Engineer: This site mixes exposed hydrophobic side chains with charged ones, including several arginines. How does a binder cover the greasy parts without burying charges that have no partner? The target is NarL, a putative transcriptional regulatory protein from Actinomycetes, and we start from an 88-residue minibinder.

Target: MTIRVVVVDGHTLCRLGLAHVVRAHPDIELAGEADSLAEGRLWLESGDPTVVVIARRLPDGDGLTLASALRTVRPDVGIVVMAPRDGDDALFRAMDLRASAFVDEAAPVAELLAAIRHAAVAPLSFTASDLVGALRRRRGGDLLSAREREVLALLTNGLSIAEIARTMHLSHSTAKTYTARLYEKLGATNRAQALMAALRQGLIRPEEMHATDHPKAAMTAR

Starting binder: MSEEDLEDKEELEIDIVNELFDIYIKQLEANGYKVEIQASTEELDKLFEEAYEEFVKFNKDLDDPDIYKKILEFFDKNFKEKLGIKKQ

Co-folded model of the target and the binder:
Amino acid sequence: MTIRVVVVDGHTLCRLGLAHVVRAHPDIELAGEADSLAEGRLWLESGDPTVVVIARRLPDGDGLTLASALRTVRPDVGIVVMAPRDGDDALFRAMDLRASAFVDEAAPVAELLAAIRHAAVAPLSFTASDLVGALRRRRGGDLLSAREREVLALLTNGLSIAEIARTMHLSHSTAKTYTARLYEKLGATNRAQALMAALRQGLIRPEEMHATDHPKAAMTAR
Amino acid sequence: MSEEDLEDKEELEIDIVNELFDIYIKQLEANGYKVEIQASTEELDKLFEEAYEEFVKFNKDLDDPDIYKKILEFFDKNFKEKLGIKKQ
């Protein structure tokens, strides 16, 4: 059975590249193209593709809206979302709208071909590169590990990394590693950014930040 | 126990359940299975909450040698269909 692919991508070279690559793969046929969200909607309403490859960035909007609408209208179609990975958010958005696969725009073409083949066979079963790692980071990144939450609590009490290490009975290098992992999960590069991100995310409350955390920053420091 | 001590214990128990899931997935991958997801993030979050609740309910002692086997069996029973596990 030949997989009939429609590609929705605003970049002409990307569409031409896919057309070229599938010629060496007799199980895959490029059955249609759309260069925008609007064209994608019109084309897909009248076509019968096996798999649709949708770039998230389209000239006239977010390709995820097309992917979501397509899943609703054609529950059995394969949906491959292409986007910058930029962390795990785009991957989980694609998973939650019931896409078949997420592919990083920078990924090797072999990964896109594998995603197309997967989407044709198991359209409602989501896959992505490093999916297991992303699931692990979501459990740890959205919910800090016990050690990382301990570090956050001690940071809010004004402790230095050396004081954190002593309090947690860790080496200085291990405490520094947990602090760096905490900063990465919060999207921060320093203590002040980390505490602000933790406040915004509800991981700490303003009353948990003692005066020793604030007086220098609030009154005199920049 | 203070509220802070109870919170730290709960976070440790969550971390243990997360580590057991990582071990489960690594064992599946080592045995040649491919992991795919047939669930939303909300559905997965609920299943992890259930795993945590099972851990707390019957594990009064973190030294119970059978607890790890029981949690891994819970994951195998409840997550396998949602993960779309296939032998390669």

Analyst: None of these binders has been made or tested, so every structure and binding effect is a prediction. Each mutant is built on the best design so far, the incumbent, and compared with it. All mutations are in the binder, and residues numbered above 88 belong to the target.

Engineer: Does E36Y, in the binder's strand, reduce its predicted affinity?

Analyst: No, it stays about the same. Glu36 rests against target His118 and hydrogen-bonds to Ser125. Tyr36 keeps His118 and trades the bond for contact with Phe126 and Thr127, perhaps an even exchange. The starting design remains the incumbent.

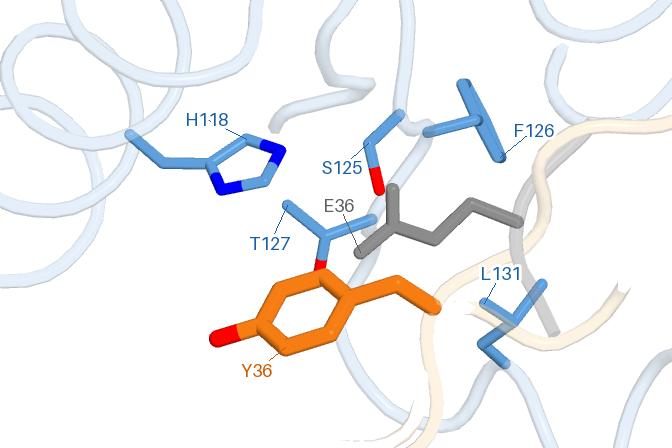
E36Y beside target His118, Ser125, Phe126 and Thr127, with the old side chain gray, the new one orange and target residues blue. The close-ups each come from a single predicted structure, whose polar contacts are dashed; a bond that most other predictions lack is treated as absent in the text.

Engineer: What does E7Q+S40R+T41S+D45E do to binding?

Analyst: Decline, a steep one, with no reliable binding mode predicted. In the second helix, Thr41 fits against target Phe92, Asp96 and Arg138 and hydrogen-bonds to Asp96, while Asp45 pairs with Arg138. Losing threonine's methyl and lengthening the acid may spoil that fit, but no mutation is isolated.

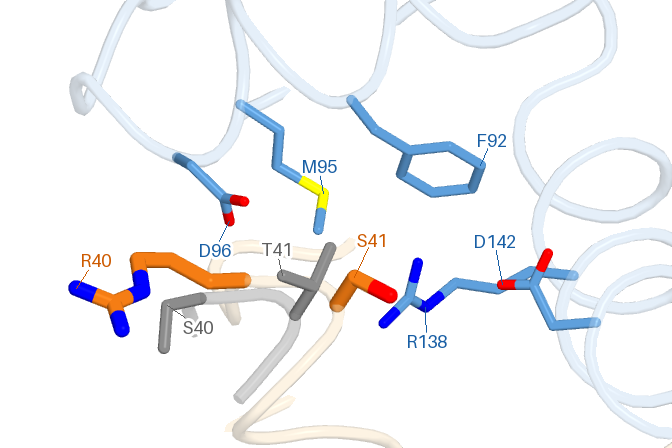
T41S and S40R laid onto the earlier pose, near target Phe92, Met95, Asp96 and Arg138.

Engineer: Is F21L+D22E+L44R+D45S expected to enhance affinity or reduce it?

Analyst: Expected to reduce it sharply, and no convincing complex emerges. Binder Phe21 lies against target Arg139, Asp22 pairs with Arg136 and Arg139, and Asp45 with Arg138. Removing an acid and putting arginine at position 44, which grazes Met95 and Leu135, plausibly suits neither the positive nor the hydrophobic parts of this surface.

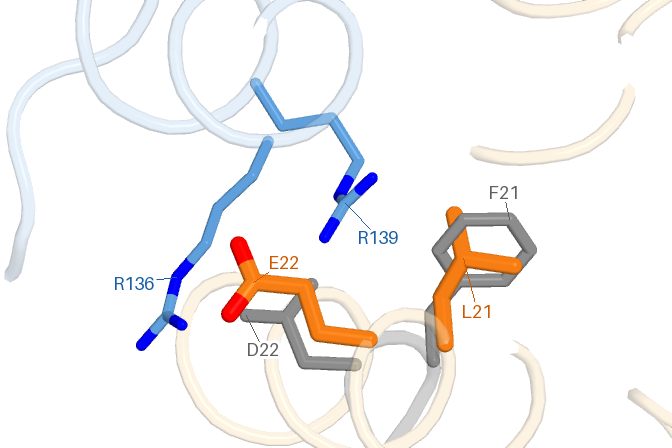
D22E and F21L laid onto the earlier pose, beside target Arg136 and Arg139.

Engineer: Is the N18D+F21Y+E36Y+Y68E version a better binder than the incumbent?

Analyst: Yes, it is predicted to be better, and it becomes the incumbent. In the first helix, Asp18 turns Asn18's hydrogen bond to target Arg139 into a salt bridge, although binder Asp22 loses its own bridge there as the pose shifts. Tyr21 keeps a ring against Arg139, Tyr36 meets His118 and Thr127, and position 68 stays off the target. The credit cannot be divided, though E36Y alone makes little difference.

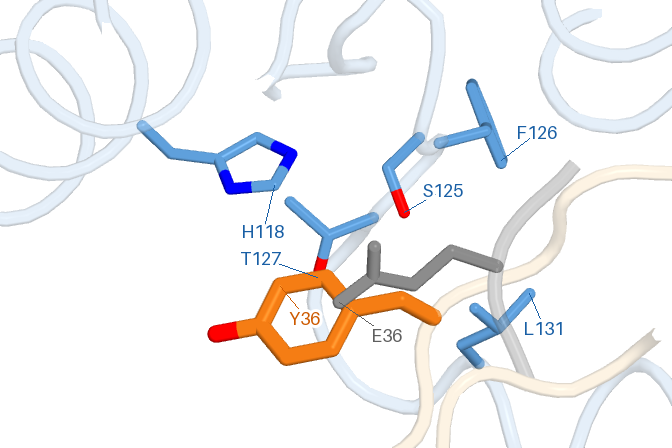
E36Y near target His118, Ser125, Phe126 and Thr127.

Engineer: Does F58R show enhanced affinity over this incumbent?

Analyst: No, predicted affinity is diminished. Neither side chain at this second-helix position holds a target contact, yet the pose moves and binder Ile25 and Lys26 stop packing against target Arg136. Phe58 may support the binder's own fold.

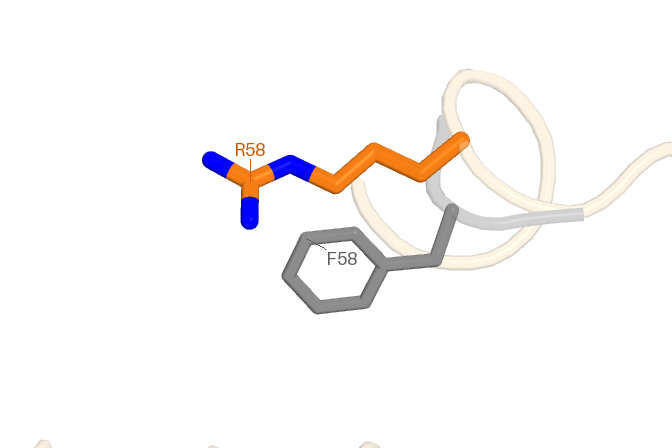
F58R with the old binder laid onto the new pose and no target residue close enough to draw.

Engineer: Could K26P cost the binder some of its grip?

Analyst: Yes, the modelled grip loosens drastically, leaving no dependable placement. Lys26 leans on target Arg136 from the first helix. Proline lacks the backbone NH that a helix uses for hydrogen bonding, so it probably distorts a segment carrying several interface residues.

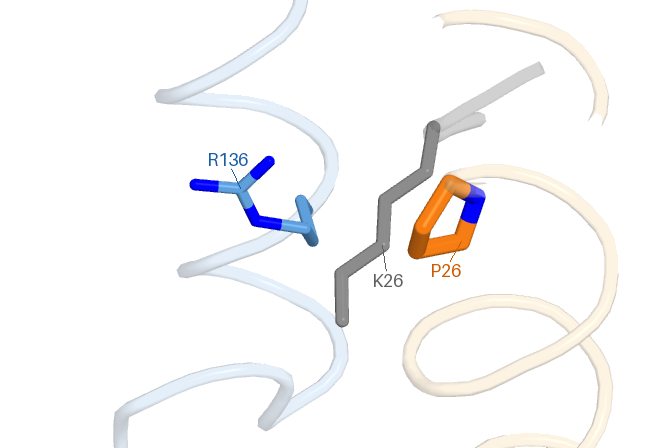
K26P laid onto the earlier pose, beside target Arg136.

Engineer: Does D18N+T41A+L44M+F48I reduce affinity?

Analyst: Yes, greatly, in the prediction, and the binder finds no clear seat. Asn18 removes the charge that pairs with target Arg139, and Ala41 lacks a hydroxyl to offer Asp96. Ile48 replaces a ring that lies on Arg139, while Met44 alters a marginal contact. Any of these could contribute.

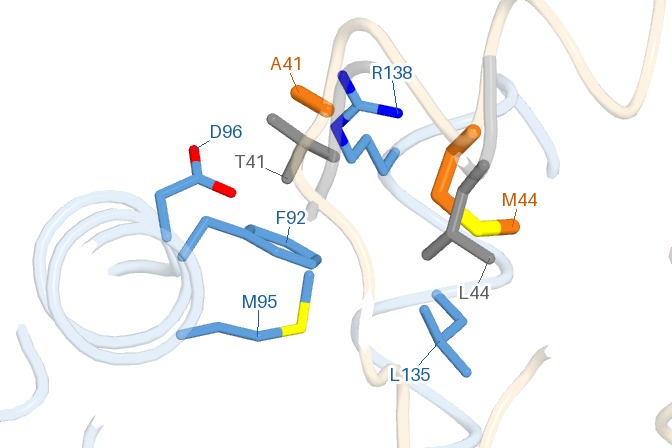
T41A and L44M laid onto the earlier pose, near target Phe92, Met95, Asp96, Leu135 and Arg138.

Engineer: Give me a verdict on the binding consequence of Y52F.

Analyst: Improvement, predicted to be large, so this mutant is the new incumbent. Position 52, in the second helix, has no lasting target contact with or without its hydroxyl. Elsewhere, binder Leu28 gains target Val132, Lys34 meets Thr127, and Val35 makes a backbone hydrogen bond to Thr127, while some other packing on Val132 and Arg136 goes. The binder may settle differently inside, but the contacts do not explain so large a gain.

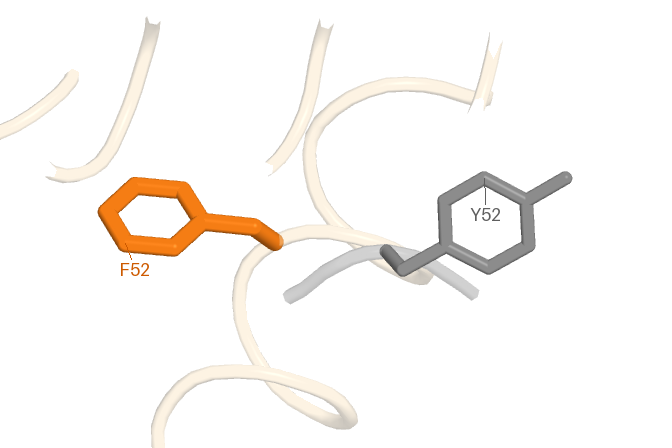
Y52F with the old binder laid onto the new pose and no target residue within drawing range.

Engineer: Should I expect I37Q to be affinity-enhancing or affinity-reducing?

Analyst: Expect it to be strongly reducing, with no trustworthy bound structure. Ile37 nestles against target Met95, Leu131 and Leu135 while its backbone bonds to that of Phe126. Glutamine's amide would likely shed water there without finding polar partners.

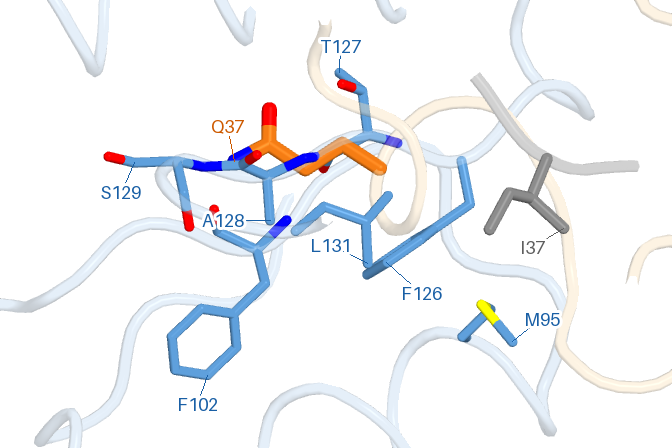
I37Q laid onto the earlier pose, near target Met95, Phe126 and Leu131.

Engineer: Does Y36S make a better binder than the incumbent?

Analyst: No, a poorer one is predicted. Ser36 hydrogen-bonds to target Ser125 but gives up the ring's packing on His118 and Thr127. The pose shifts, and binder Lys34 also leaves Thr127. Since glutamate and tyrosine both reach His118 and fare alike in the starting design, reach may matter more than aromaticity.

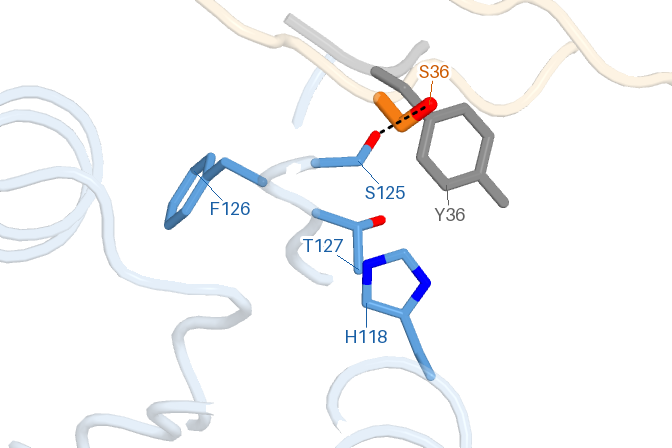
Y36S beside target His118, Ser125, Phe126 and Thr127.

Engineer: Does Y21L show enhanced affinity over the incumbent?

Analyst: No, computed affinity is much diminished, and the docking becomes uncertain. Tyr21 lies against target Arg139 and hydrogen-bonds to the backbone of Leu135. Leucine offers neither a flat face nor a hydroxyl. Phenylalanine also packs here in the starting design, which suggests that the ring matters.

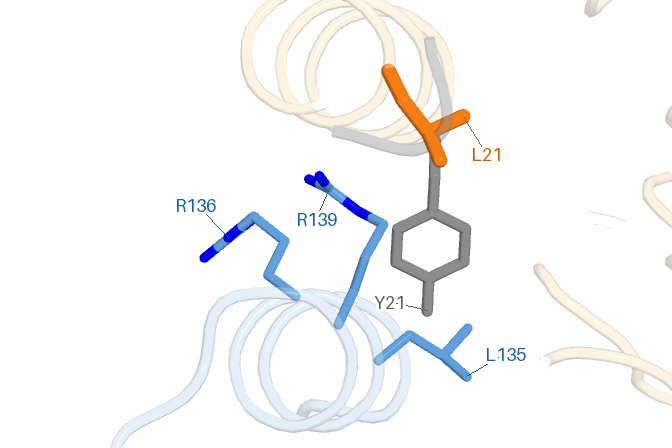
Y21L beside target Leu135, Arg136 and Arg139.

Engineer: Could E7L+E11Y+I25T+L44N loosen the grip?

Analyst: Yes, severely, as modelled, with no settled arrangement left. Leu7 cannot keep Glu7's hydrogen bond to target Ser171. Ile25, against Leu135 and Arg136, becomes smaller and more polar, and the peripheral Leu44 turns polar too, while Glu11 has no stable contact to lose. Reduced hydrophobic cover is one possible cause.

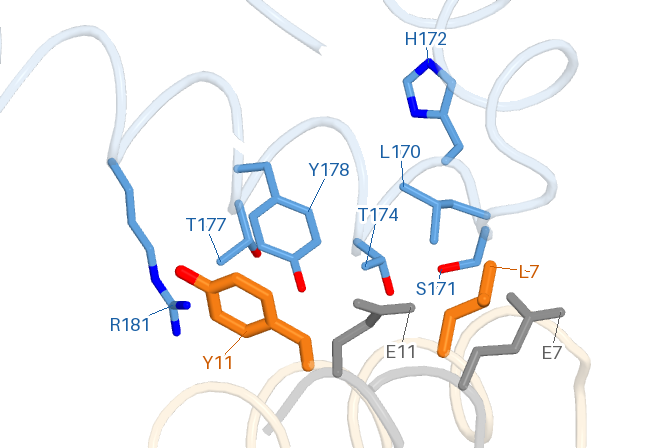
E7L and E11Y laid onto the earlier pose, near target Ser171, Thr174, Tyr178 and Arg181.

Engineer: Does E4Y+I14M+D15S+E29D, all in the first helix, reduce affinity?

Analyst: Yes, it reduces predicted affinity. Asp15's salt bridge to target Arg181 gives way to Ser15 hydrogen bonds with Ser145 and Glu148. Glu29 pairs with Arg136, whereas the shorter Asp29 touches Val132 in a shifted pose. Positions 4 and 14 stay unengaged, so the lost pairs are plausible causes, even though binder Asp22 picks up Arg136.

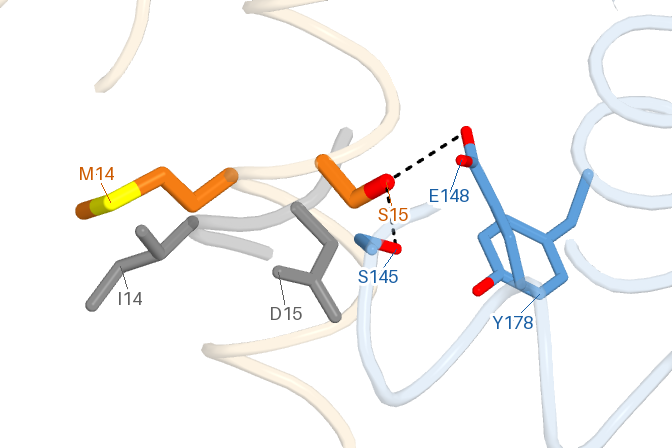
I14M and D15S with the old binder laid onto the new pose, near target Ser145, Glu148 and Tyr178.

Engineer: What verdict describes binding after E4N+D8R+E29Y+E49S?

Analyst: Decline, and the predicted drop is large. Tyr29 rests on target Val132 in place of Glu29's bridge to Arg136. The other positions hold no steady contact before or after, but every mutation removes an acid, which may weaken attraction to this arginine-rich site.

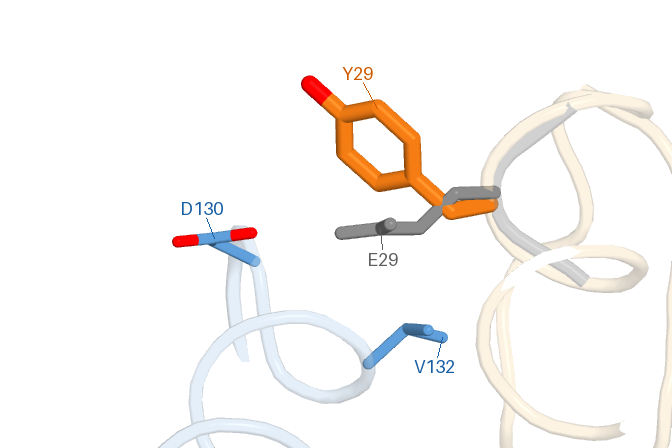
E29Y with the old binder laid onto the new pose, near target Asp130 and Val132.

Engineer: Is I37Y expected to enhance or reduce affinity?

Analyst: Expected to reduce it heavily, with no credible complex. Tyrosine is probably too bulky, and too polar at its tip, for isoleucine's place among target Met95, Leu131 and Leu135. Taken with I37Q, this suggests that the patch selects for both shape and hydrophobicity.

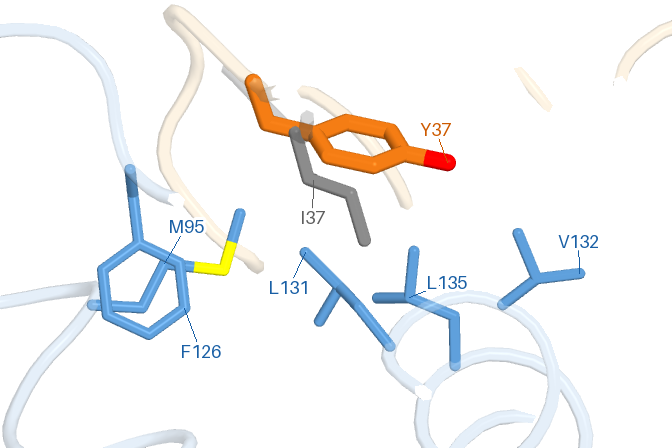
I37Y near target Met95, Phe126, Leu131, Val132 and Leu135.

Engineer: Is the I14V version a better binder than the incumbent?

Analyst: No, they are predicted to be on par, and the incumbent stays. Neither residue engages the target consistently, so trimming a carbon from this first-helix side chain seems to cost little.

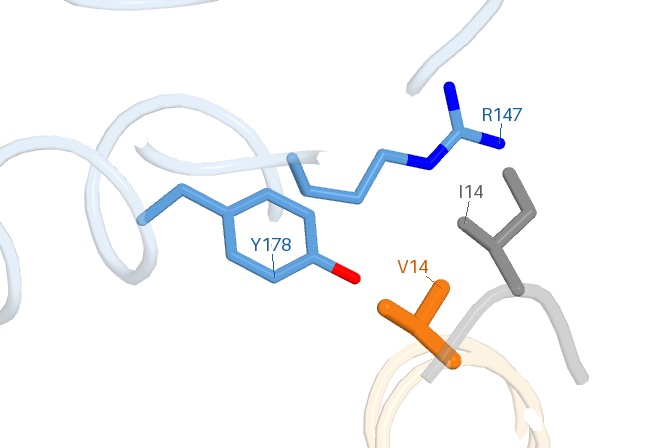
I14V near target Arg147 and Tyr178.

Engineer: Does I25L enhance affinity?

Analyst: No, modelled affinity is greatly diminished. Ile25 sits on target Leu135 and Arg136, while Leu25 touches Val132 and Arg136. The pose shifts, breaking the bridges from binder Asp15 to Arg181 and Glu29 to Arg136, despite new contacts from Asp22 and Phe48. Moving one side-chain branch appears enough to reseat the helix.

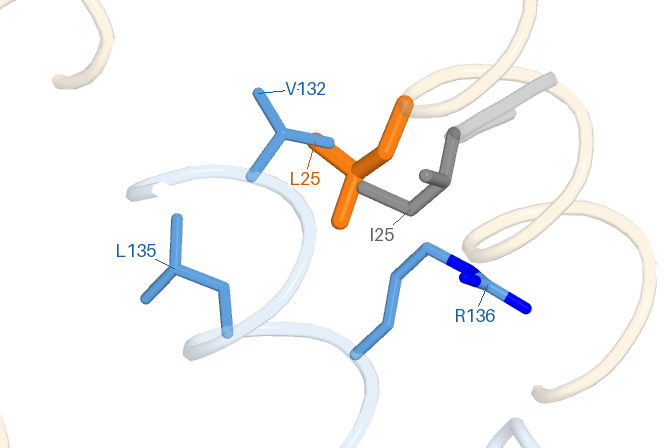
I25L with the old binder laid onto the new pose, beside target Val132, Leu135 and Arg136.

Engineer: Could A39K, in the loop after the strand, cost any grip?

Analyst: Yes, the predicted grip is far looser. Both side chains only brush target Met95, so local contacts explain little. In the altered pose, binder Glu19 takes over Arg181 from Asp15, Tyr21 loses its bond to Leu135, and Leu28 leaves Val132. The loop may not accommodate a long, positive side chain.

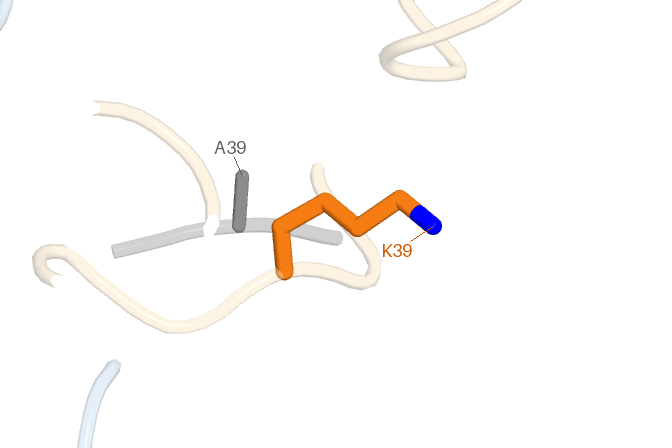
A39K, with no target residue close enough to draw.

Engineer: Which design is best overall?

Analyst: The one carrying N18D+F21Y+E36Y+Y52F+Y68E. It is predicted to bind far better than the start, with a confidently modelled interface.

Final binder: MSEEDLEDKEELEIDIVDELYDIYIKQLEANGYKVYIQASTEELDKLFEEAFEEFVKFNKDLDDPDIEKKILEFFDKNFKEKLGIKKQ

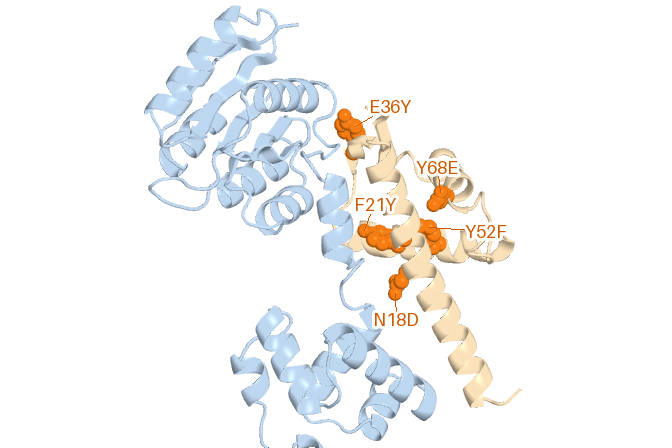
The whole final complex, with the target pale blue, the binder pale orange and side chains that differ from the start as orange spheres.

Engineer: So what does this target want from a binder?

Analyst: The predictions favor closely fitted hydrophobic contacts surrounded by acids. The binder's strand makes backbone hydrogen bonds to target Phe126 and Thr127, with isoleucine at 37 against Met95, Leu131 and Leu135, and a side chain at 36 long enough to reach His118. The first helix does best with isoleucine at 25 and an aromatic ring at 21 against Arg139. Away from the interface, phenylalanine is favored over tyrosine at 52 and over arginine at 58.

The favored design also pairs binder Asp15, Asp18, Glu29 and Asp45 with target Arg181, Arg139, Arg136 and Arg138 respectively, and bonds Thr41 to Asp96. Their individual worth is less certain, because they change only alongside other mutations. The predictions argue against stripping those acids, reshaping the isoleucines at 25 and 37, shrinking 21 to leucine or 36 to serine, and placing proline at 26 or lysine at 39.